# A minibinder against a helical phenylalanine on a macro domain

A phenylalanine sat on a helix of the target, with charged residues along the same helix and a methionine-bearing loop nearby. The target was a macro domain-containing protein from the Lymnaeoidea, possibly a single domain of it, and the binder was a 67-residue minibinder. All structures and binding effects described here were computed, and none should be taken as an experimental finding.

Target sequence: MELAIKNSDLFLCNESISLAHCVSEDLTMGKGIAVEFKKRFGKVEELKQQKAMVGQVAKLKVGDRHVYYLVTKEKHNDKPNITTLKFCLREMRDHCVAHGINELAMPKIGCGLDGLAWEDVQKLIITVFKETNIKVTIYDI

Starting binder sequence: QERRVNIYLFADDLRERPEVLAVVEAIEAAFRERGFRVEVEERVYRDALAPDPDDRYFIFRVTIRRR

The two are predicted to dock like this:
Amino acid sequence: MELAIKNSDLFLCNESISLAHCVSEDLTMGKGIAVEFKKRFGKVEELKQQKAMVGQVAKLKVGDRHVYYLVTKEKHNDKPNITTLKFCLREMRDHCVAHGINELAMPKIGCGLDGLAWEDVQKLIITVFKETNIKVTIYDI
Amino acid sequence: QERRVNIYLFADDLRERPEVLAVVEAIEAAFRERGFRVEVEERVYRDALAPDPDDRYFIFRVTIRRR
């Protein structure tokens, strides 16, 4: 695996690169970068029908790109924990491997308003993806 | 308005599953004894990178509602 950090807008990356971000199970997407994901990709009813629970991942396919919705908490005002993020990341990794996805772009997931420490999240990403050929790029503005 | 509580429990592999399931069953029994309706859902995911096909991880959701 490769891990890179860029100080740039996530949505300016190549449109063939798959995306990920964290959401609540209620799929409110009312704050932070999730607002932009909801605006750009929509399909909230299709995501709800997947019935992803805490620790799971909802998915959209947009052309050759996949958009991953990591369900890290039950309600929009809850806080995630590192265990739920670990389970989400493992499901996403497995889906990427199964579908030949070699690049992922995401924000500093679970950090900021969600309250996880970036050092812990970065270590977790490395651990989960280390035996893959996937390039993970973190976009931080 | 439906009033419910969800409790999520996680097992990293088959070795942990029995211990986590015992906790799930204890929660289930305690709330049913108090007159609640309890539903347990288990989701199973195989680790795609593990060489052992029995390497799996588990998510339990315990949903508690009034009868």
């Amino acid at each position: 695996m490769e891990l890179a950090i860029k100080n740039s807008d996530l949505f300016l990356c190549n449109e063939s690169i798959s995306l990920a971000h964290c959401v609540s199970e209620d799929l409110t997407m009312g704050k932070g970068i999730a607002v932009e994901f909801k605006k750009r990709f929509g399909k909230v009813e299709e995501l709800k029908q997947q019935k992803a629970m805490v620790g799971q991942v909802a998915k959209l396919k947009v052309g050759d790109r996949h958009v991953y919705y990591l369900v890290t908490k039950e309600k929009h005002n809850d806080k995630p924990n590192i265990t739920t993020l670990k389970f989400c990341l493992r499901e996403m990794r497995d889906h990427c491997v199964a579908h030949g996805i070699n690049e992922l772009a995401m924000p500093k997931i679970g950090c900021g308003l969600d309250g996880l420490a970036w050092e812990d999240v970065q270590k977790l990403i490395i651990t989960v993806f280390k035996e893959t050929n996937i390039k993970v790029t973190i976009y931080d503005i | 308005q439906e009033r419910r509580v969800n409790i999520y429990l996680f097992a990293d592999d088959l070795r942990e599953r029995p211990e986590v399931l015992a906790v799930v069953e204890a929660i289930e029994a305690a709330f049913r004894e108090r007159g609640f309706r309890v539903e347990v859902e288990e989701r199973v995911y195989r680790d795609a990178l593990a060489p052992d096909p029995d390497d799996r991880y588990f998510i339990f959701r315990v949903t508690i509602r009034r009868r």

That phenylalanine, F87, lay against the binder's F10, Y57 and I59, while the target's M53 met binder residues R43, I59 and R61. Each trial made substitutions in the incumbent, the best design up to that point.

## The strands and their flanking contacts

Trial 1 combined Y8M and Y57V, and the variant's predicted affinity was far below that of the incumbent, the starting design. Binder Y8 had hydrogen-bonded to target E25 and rested on V54, while Y57 had covered target F87 and R90 and hydrogen-bonded to D94. Each substitution removed a ring and a hydroxyl. No reliable binding arrangement emerged, and the two effects could not be separated.

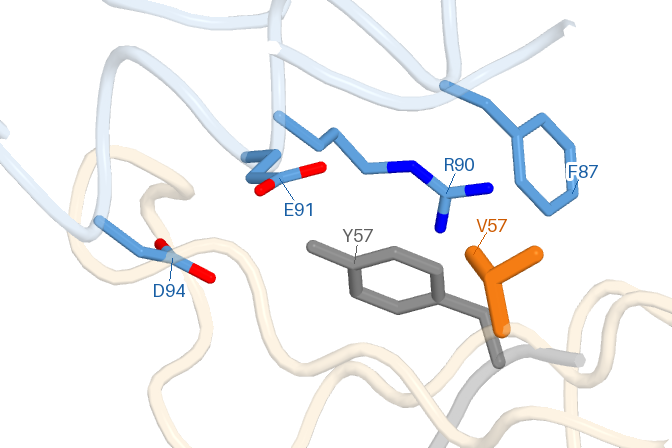
Y57V overlaid on the earlier pose near target F87, R90, E91 and D94, with the old side chain gray, the new one orange and target residues blue. Each close-up shows one of several predicted models, with close polar atoms joined by dashes; the text follows the consensus of the predictions, so the two can differ.

Trial 2 paired L49D with R61M, which together seemed highly unfavorable to modelled binding. Binder L49 had leaned on target R93, and R61 had formed a salt bridge with target E25 while lying against M53. Aspartate offered little nonpolar surface and methionine no charge. Either might have mattered, since the variant could not be placed on the target with confidence.

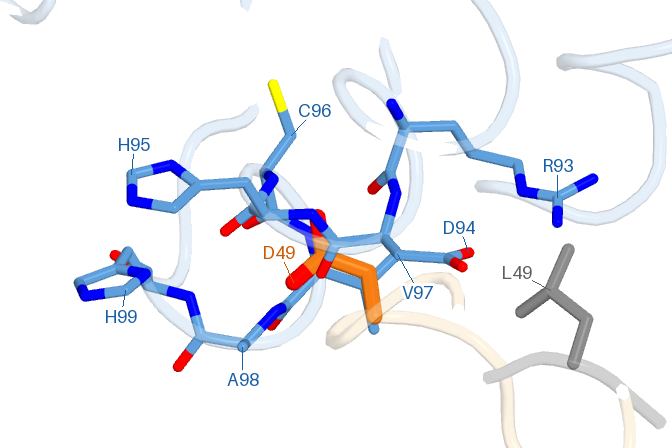
L49D overlaid on the earlier pose near target R93, D94 and V97.

In trial 3, the binder with R61E was expected to bind far less avidly than the incumbent. Again the pose was uncertain. Glutamate replaced the positive partner of target E25 with a like charge, so repulsion probably compounded the loss of the salt bridge.

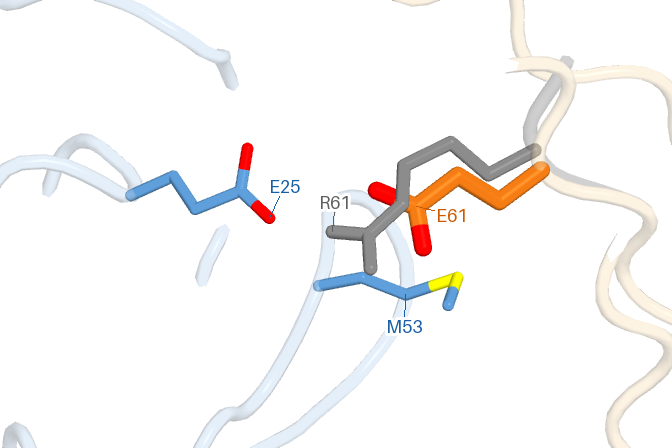
R61E overlaid on the earlier pose near target E25 and M53.

Trial 4 introduced Y45Q, and predicted binding improved. The tyrosine, on the binder's second strand, had pressed against target E91, whereas glutamine only grazed Q56 and E91. No new interaction explained the gain, though the large ring may have fitted poorly between these polar residues. Y45Q was carried forward.

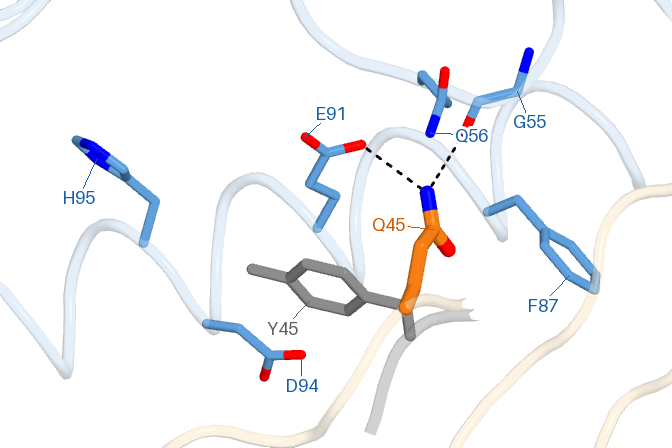
Y45Q near target Q56, F87 and E91.

In trial 5, I59T left the design a far weaker binder in the prediction. From the third strand, isoleucine had spanned target M53, G55 and F87, but threonine reached only M53. A glycine leaves room for a partner's side chain, and the shorter, more polar threonine presumably left that space beside F87 unfilled.

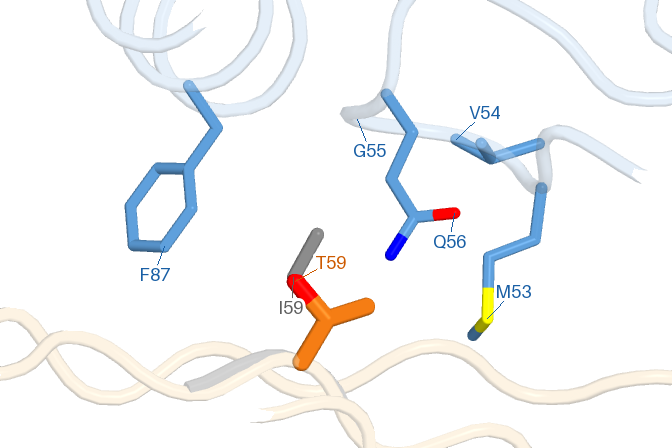
I59T near target M53, G55 and F87.

Trial 6 brought E33R and Q45H, and the variant was computed to bind more tightly than the incumbent. Position 33, on the binder's first helix, had no lasting contact with the target before or after. Histidine at 45 restored packing against target E91 with a smaller ring than tyrosine's. That was a plausible source of the gain, but neither substitution was tested alone. Both entered the incumbent.

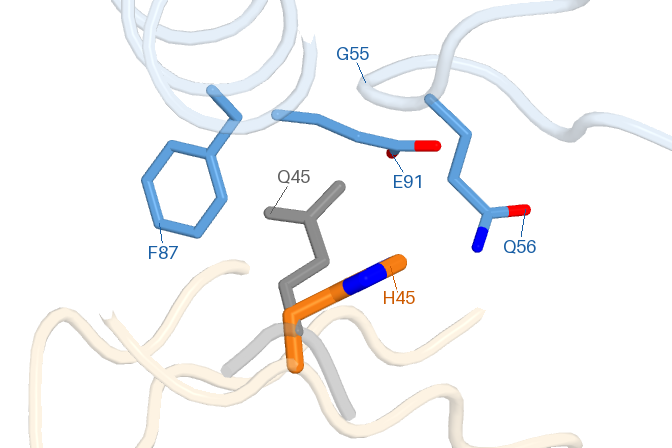
Q45H near target Q56, F87 and E91.

## The helix face and the adjoining loops

Trial 7 tested D12I, and the variant's predicted affinity was lower than the incumbent's. The aspartate, in a binder loop, had formed salt bridges with target K86 and R90 and touched F87. Isoleucine kept only the F87 contact, suggesting that nonpolar surface could not repay the loss of a charge facing these basic residues.

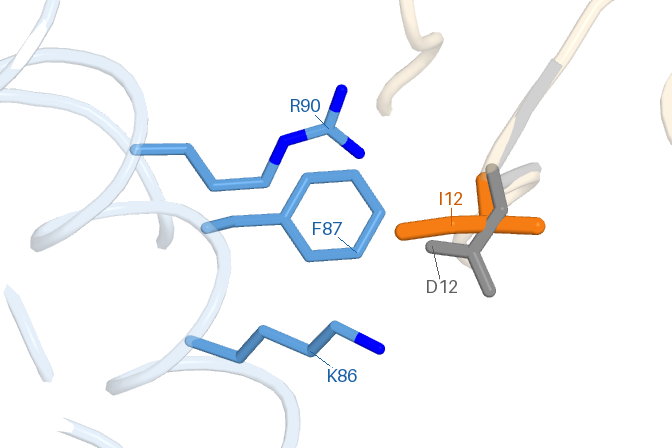
D12I near target K86, F87 and R90.

Trial 8 repeated I59T in the newer incumbent, where it seemed severely unfavorable to computed binding. Threonine again kept target M53 but lost G55 and F87, and binder E41 also slipped from M53. The repetition strengthened the inference that this position needed hydrophobic reach.

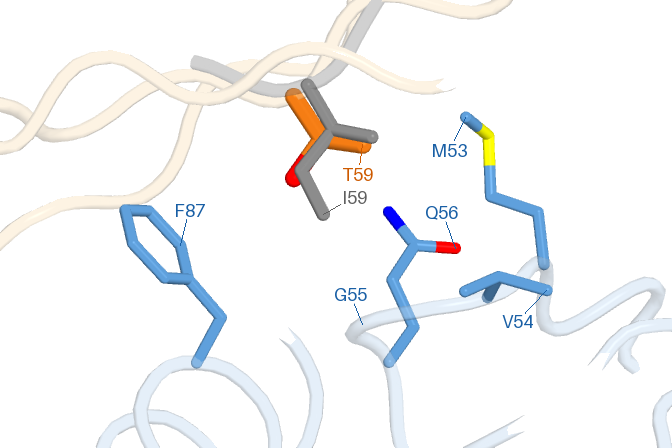
I59T near target M53, G55, Q56 and F87.

In trial 9, the binder with L49V was predicted to bind more avidly than the incumbent. Valine preserved the leucine's contact with target R93 and added E131. Elsewhere, binder D47 gained a salt bridge with target R90, binder A48 settled against V97, and binder Y57 hydrogen-bonded to the backbone of R90. The compact side chain may have let the whole loop sit closer to the helix. L49V was retained.

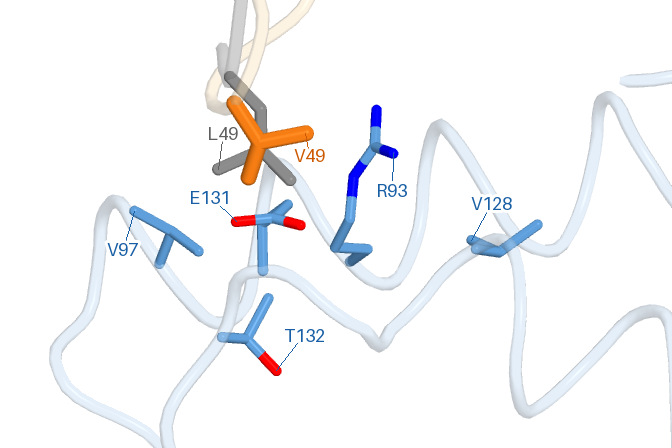
L49V near target R93, V97 and E131.

## The sheet over the methionine and phenylalanine

Trial 10 made the conservative substitution E41D, and modelled binding was badly impaired. Both side chains, on the binder's second strand, lay against target M53, so the contacts did not explain the loss. Aspartate's poorer suitability for β-strands was one possible cause.

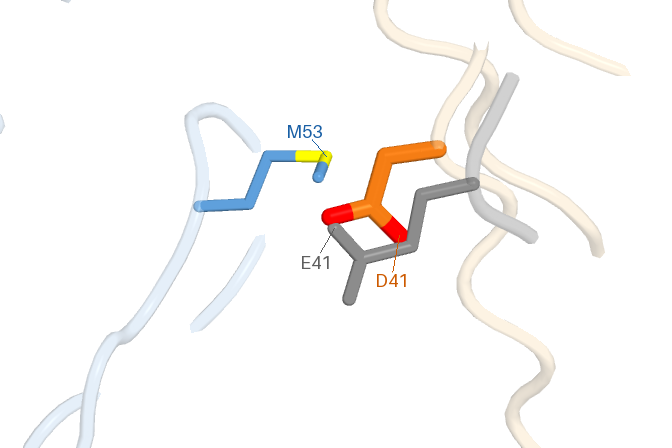
E41D beside target M53.

In trial 11, F10V and A11V together left a much weaker predicted binder. Binder F10 had covered target T83, T84 and F87, while A11 had merely brushed F87. The variant had no dependable pose. Valine could hardly have replaced the ring's broad surface, but the extra bulk at position 11 might also have contributed.

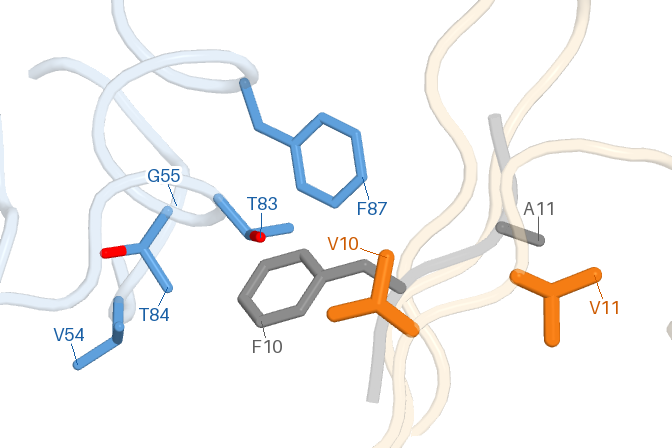
F10V and A11V near target T83, T84 and F87.

Trial 12 introduced R61A, and the variant was modelled as binding far less tightly than the incumbent. Alanine still touched target M53, but the salt bridge to E25 was gone. Binder Y8, D12 and H45 also lost their packing against target M53, F87 and Q56, respectively. Removing the charge was thus costly even without reversing it, and the arginine may have helped to hold the whole sheet in position.

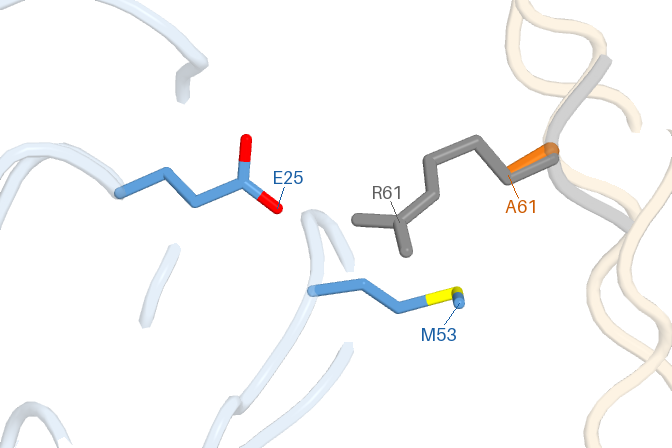
R61A near target E25 and M53.

Trial 13 combined Y8K and R43T, and the variant's computed affinity fell far below the incumbent's. Binder Y8 had hydrogen-bonded to target E25 and packed against M53 and V54. Binder R43 had lain along target M53 and Q56, hydrogen-bonding to Q56 and the backbone of K51. Although lysine could in principle have paired with E25, no trustworthy pose was found, and this trial could not apportion the loss.

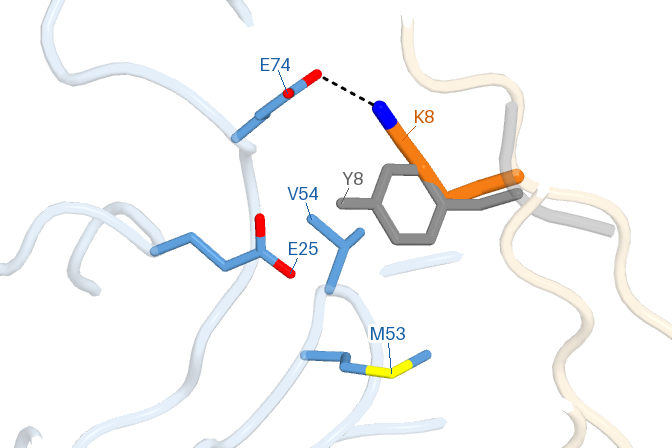
Y8K near target E25, M53, V54 and E74.

## Around the binding face

Trial 14 placed L14N in the incumbent, where it seemed favorable to predicted binding. Neither residue, on the binder's first helix, made steady contact with the target, and the only change at the interface was that binder E41 left target M53. The contacts therefore offered no explanation, and any benefit was presumably indirect. L14N was carried forward.

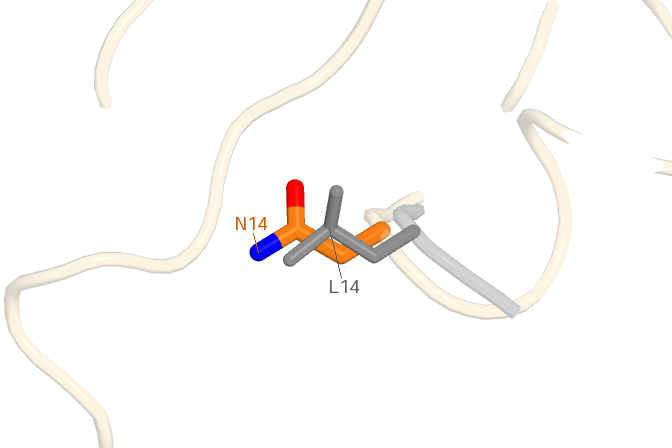
L14N, with no target residue close enough to be drawn.

In trial 15, the binder with Y57D was expected to bind much less avidly than the incumbent. The tyrosine had stretched across target F87, R90 and D94, hydrogen-bonding to D94 and the backbone of R90 and E91. Aspartate kept only the F87 contact and formed a salt bridge with R90. Binder H45 shifted from target Q56 to D94, binder D12 lost its backbone hydrogen bond to R90, and binder E41 returned to M53. The new ion pair apparently could not replace a ring that both packed and hydrogen-bonded.

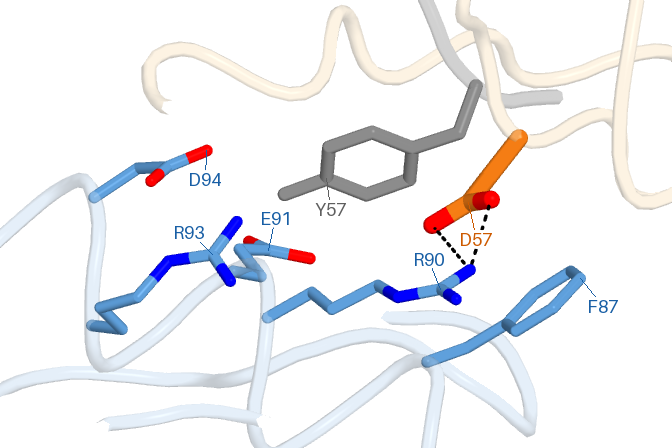
Y57D near target F87, R90, E91 and D94.

Trial 16 tested R43T alone, and predicted binding was impaired. Threonine kept a hydrogen bond to target Q56 but lost the bond to K51 and the packing along M53 and Q56, probably for lack of length. Binder H45 also lost its hydrogen bond to Q56 and its contact with E91, and binder Y57 no longer packed against D94. The loss was milder than in trial 13, suggesting that Y8K had added harm there, although the incumbents differed.

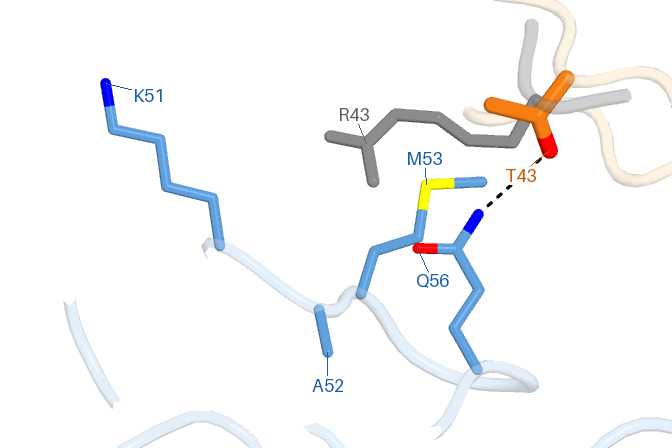
R43T near target K51, M53 and Q56.

In trial 17, F58I left the design a far weaker binder by prediction. Both residues, on the third strand, scarcely reached target F87. Binder A48 lost its packing against target V97 and binder Y57 its packing against D94, while binder E41 regained M53. Direct contacts explained little, but the phenylalanine may have supported the binder's own fold between Y57 and I59.

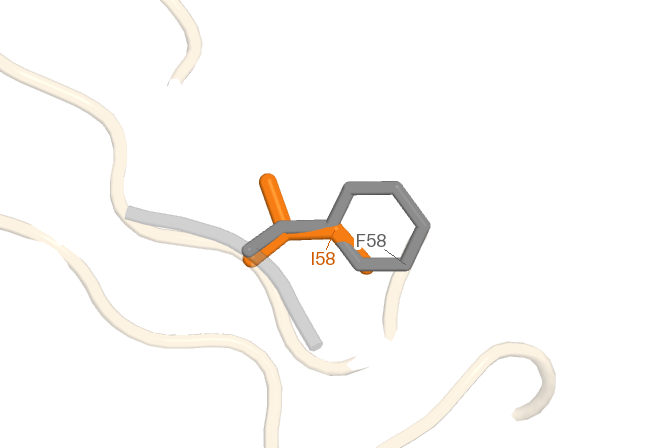
F58I, with no target residue close enough to be drawn.

## The assembled interface

The best design was the incumbent from trial 14, which carried L14N, E33R, Y45H and L49V relative to the start. It was predicted to bind far better than the starting design, and its interface was modelled with confidence.

Final binder sequence: QERRVNIYLFADDNRERPEVLAVVEAIEAAFRRRGFRVEVEERVHRDAVAPDPDDRYFIFRVTIRRR

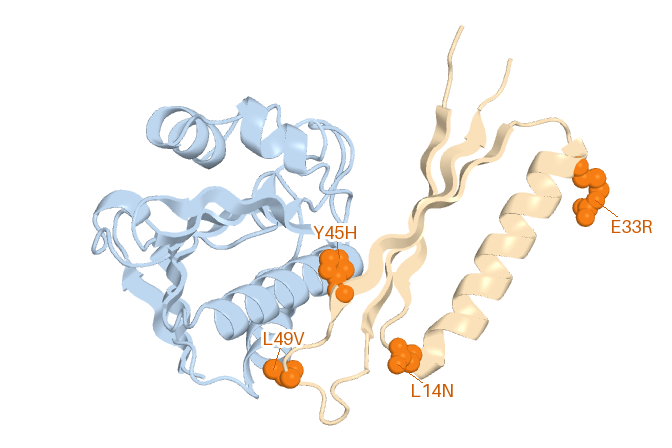
The final complex, with the target pale blue, the binder pale orange and side chains that differ from the start as orange spheres.

The predictions favored broad hydrophobic cover of target F87, supplied by binder I59, Y57 and F10, with the tyrosine also hydrogen-bonding to the helix. Around it they favored complementary charges: arginine at binder position 61 for target E25, and aspartate at 12 for target K86 and R90. The target's M53 loop suited a long arginine at 43 and apparently a tyrosine at 8, although positions 8 and 10 were changed only alongside others.

At the margin, the predictions preferred glutamine to tyrosine at binder position 45, then histidine when accompanied by E33R, and a compact valine at 49 against target R93 and E131. They argued against threonine at 59, aspartate at 57, shortening R43, and removing the charges at 12 and 61. They also favored keeping E41 and F58, whose modest contacts gave little warning of the cost of replacing them.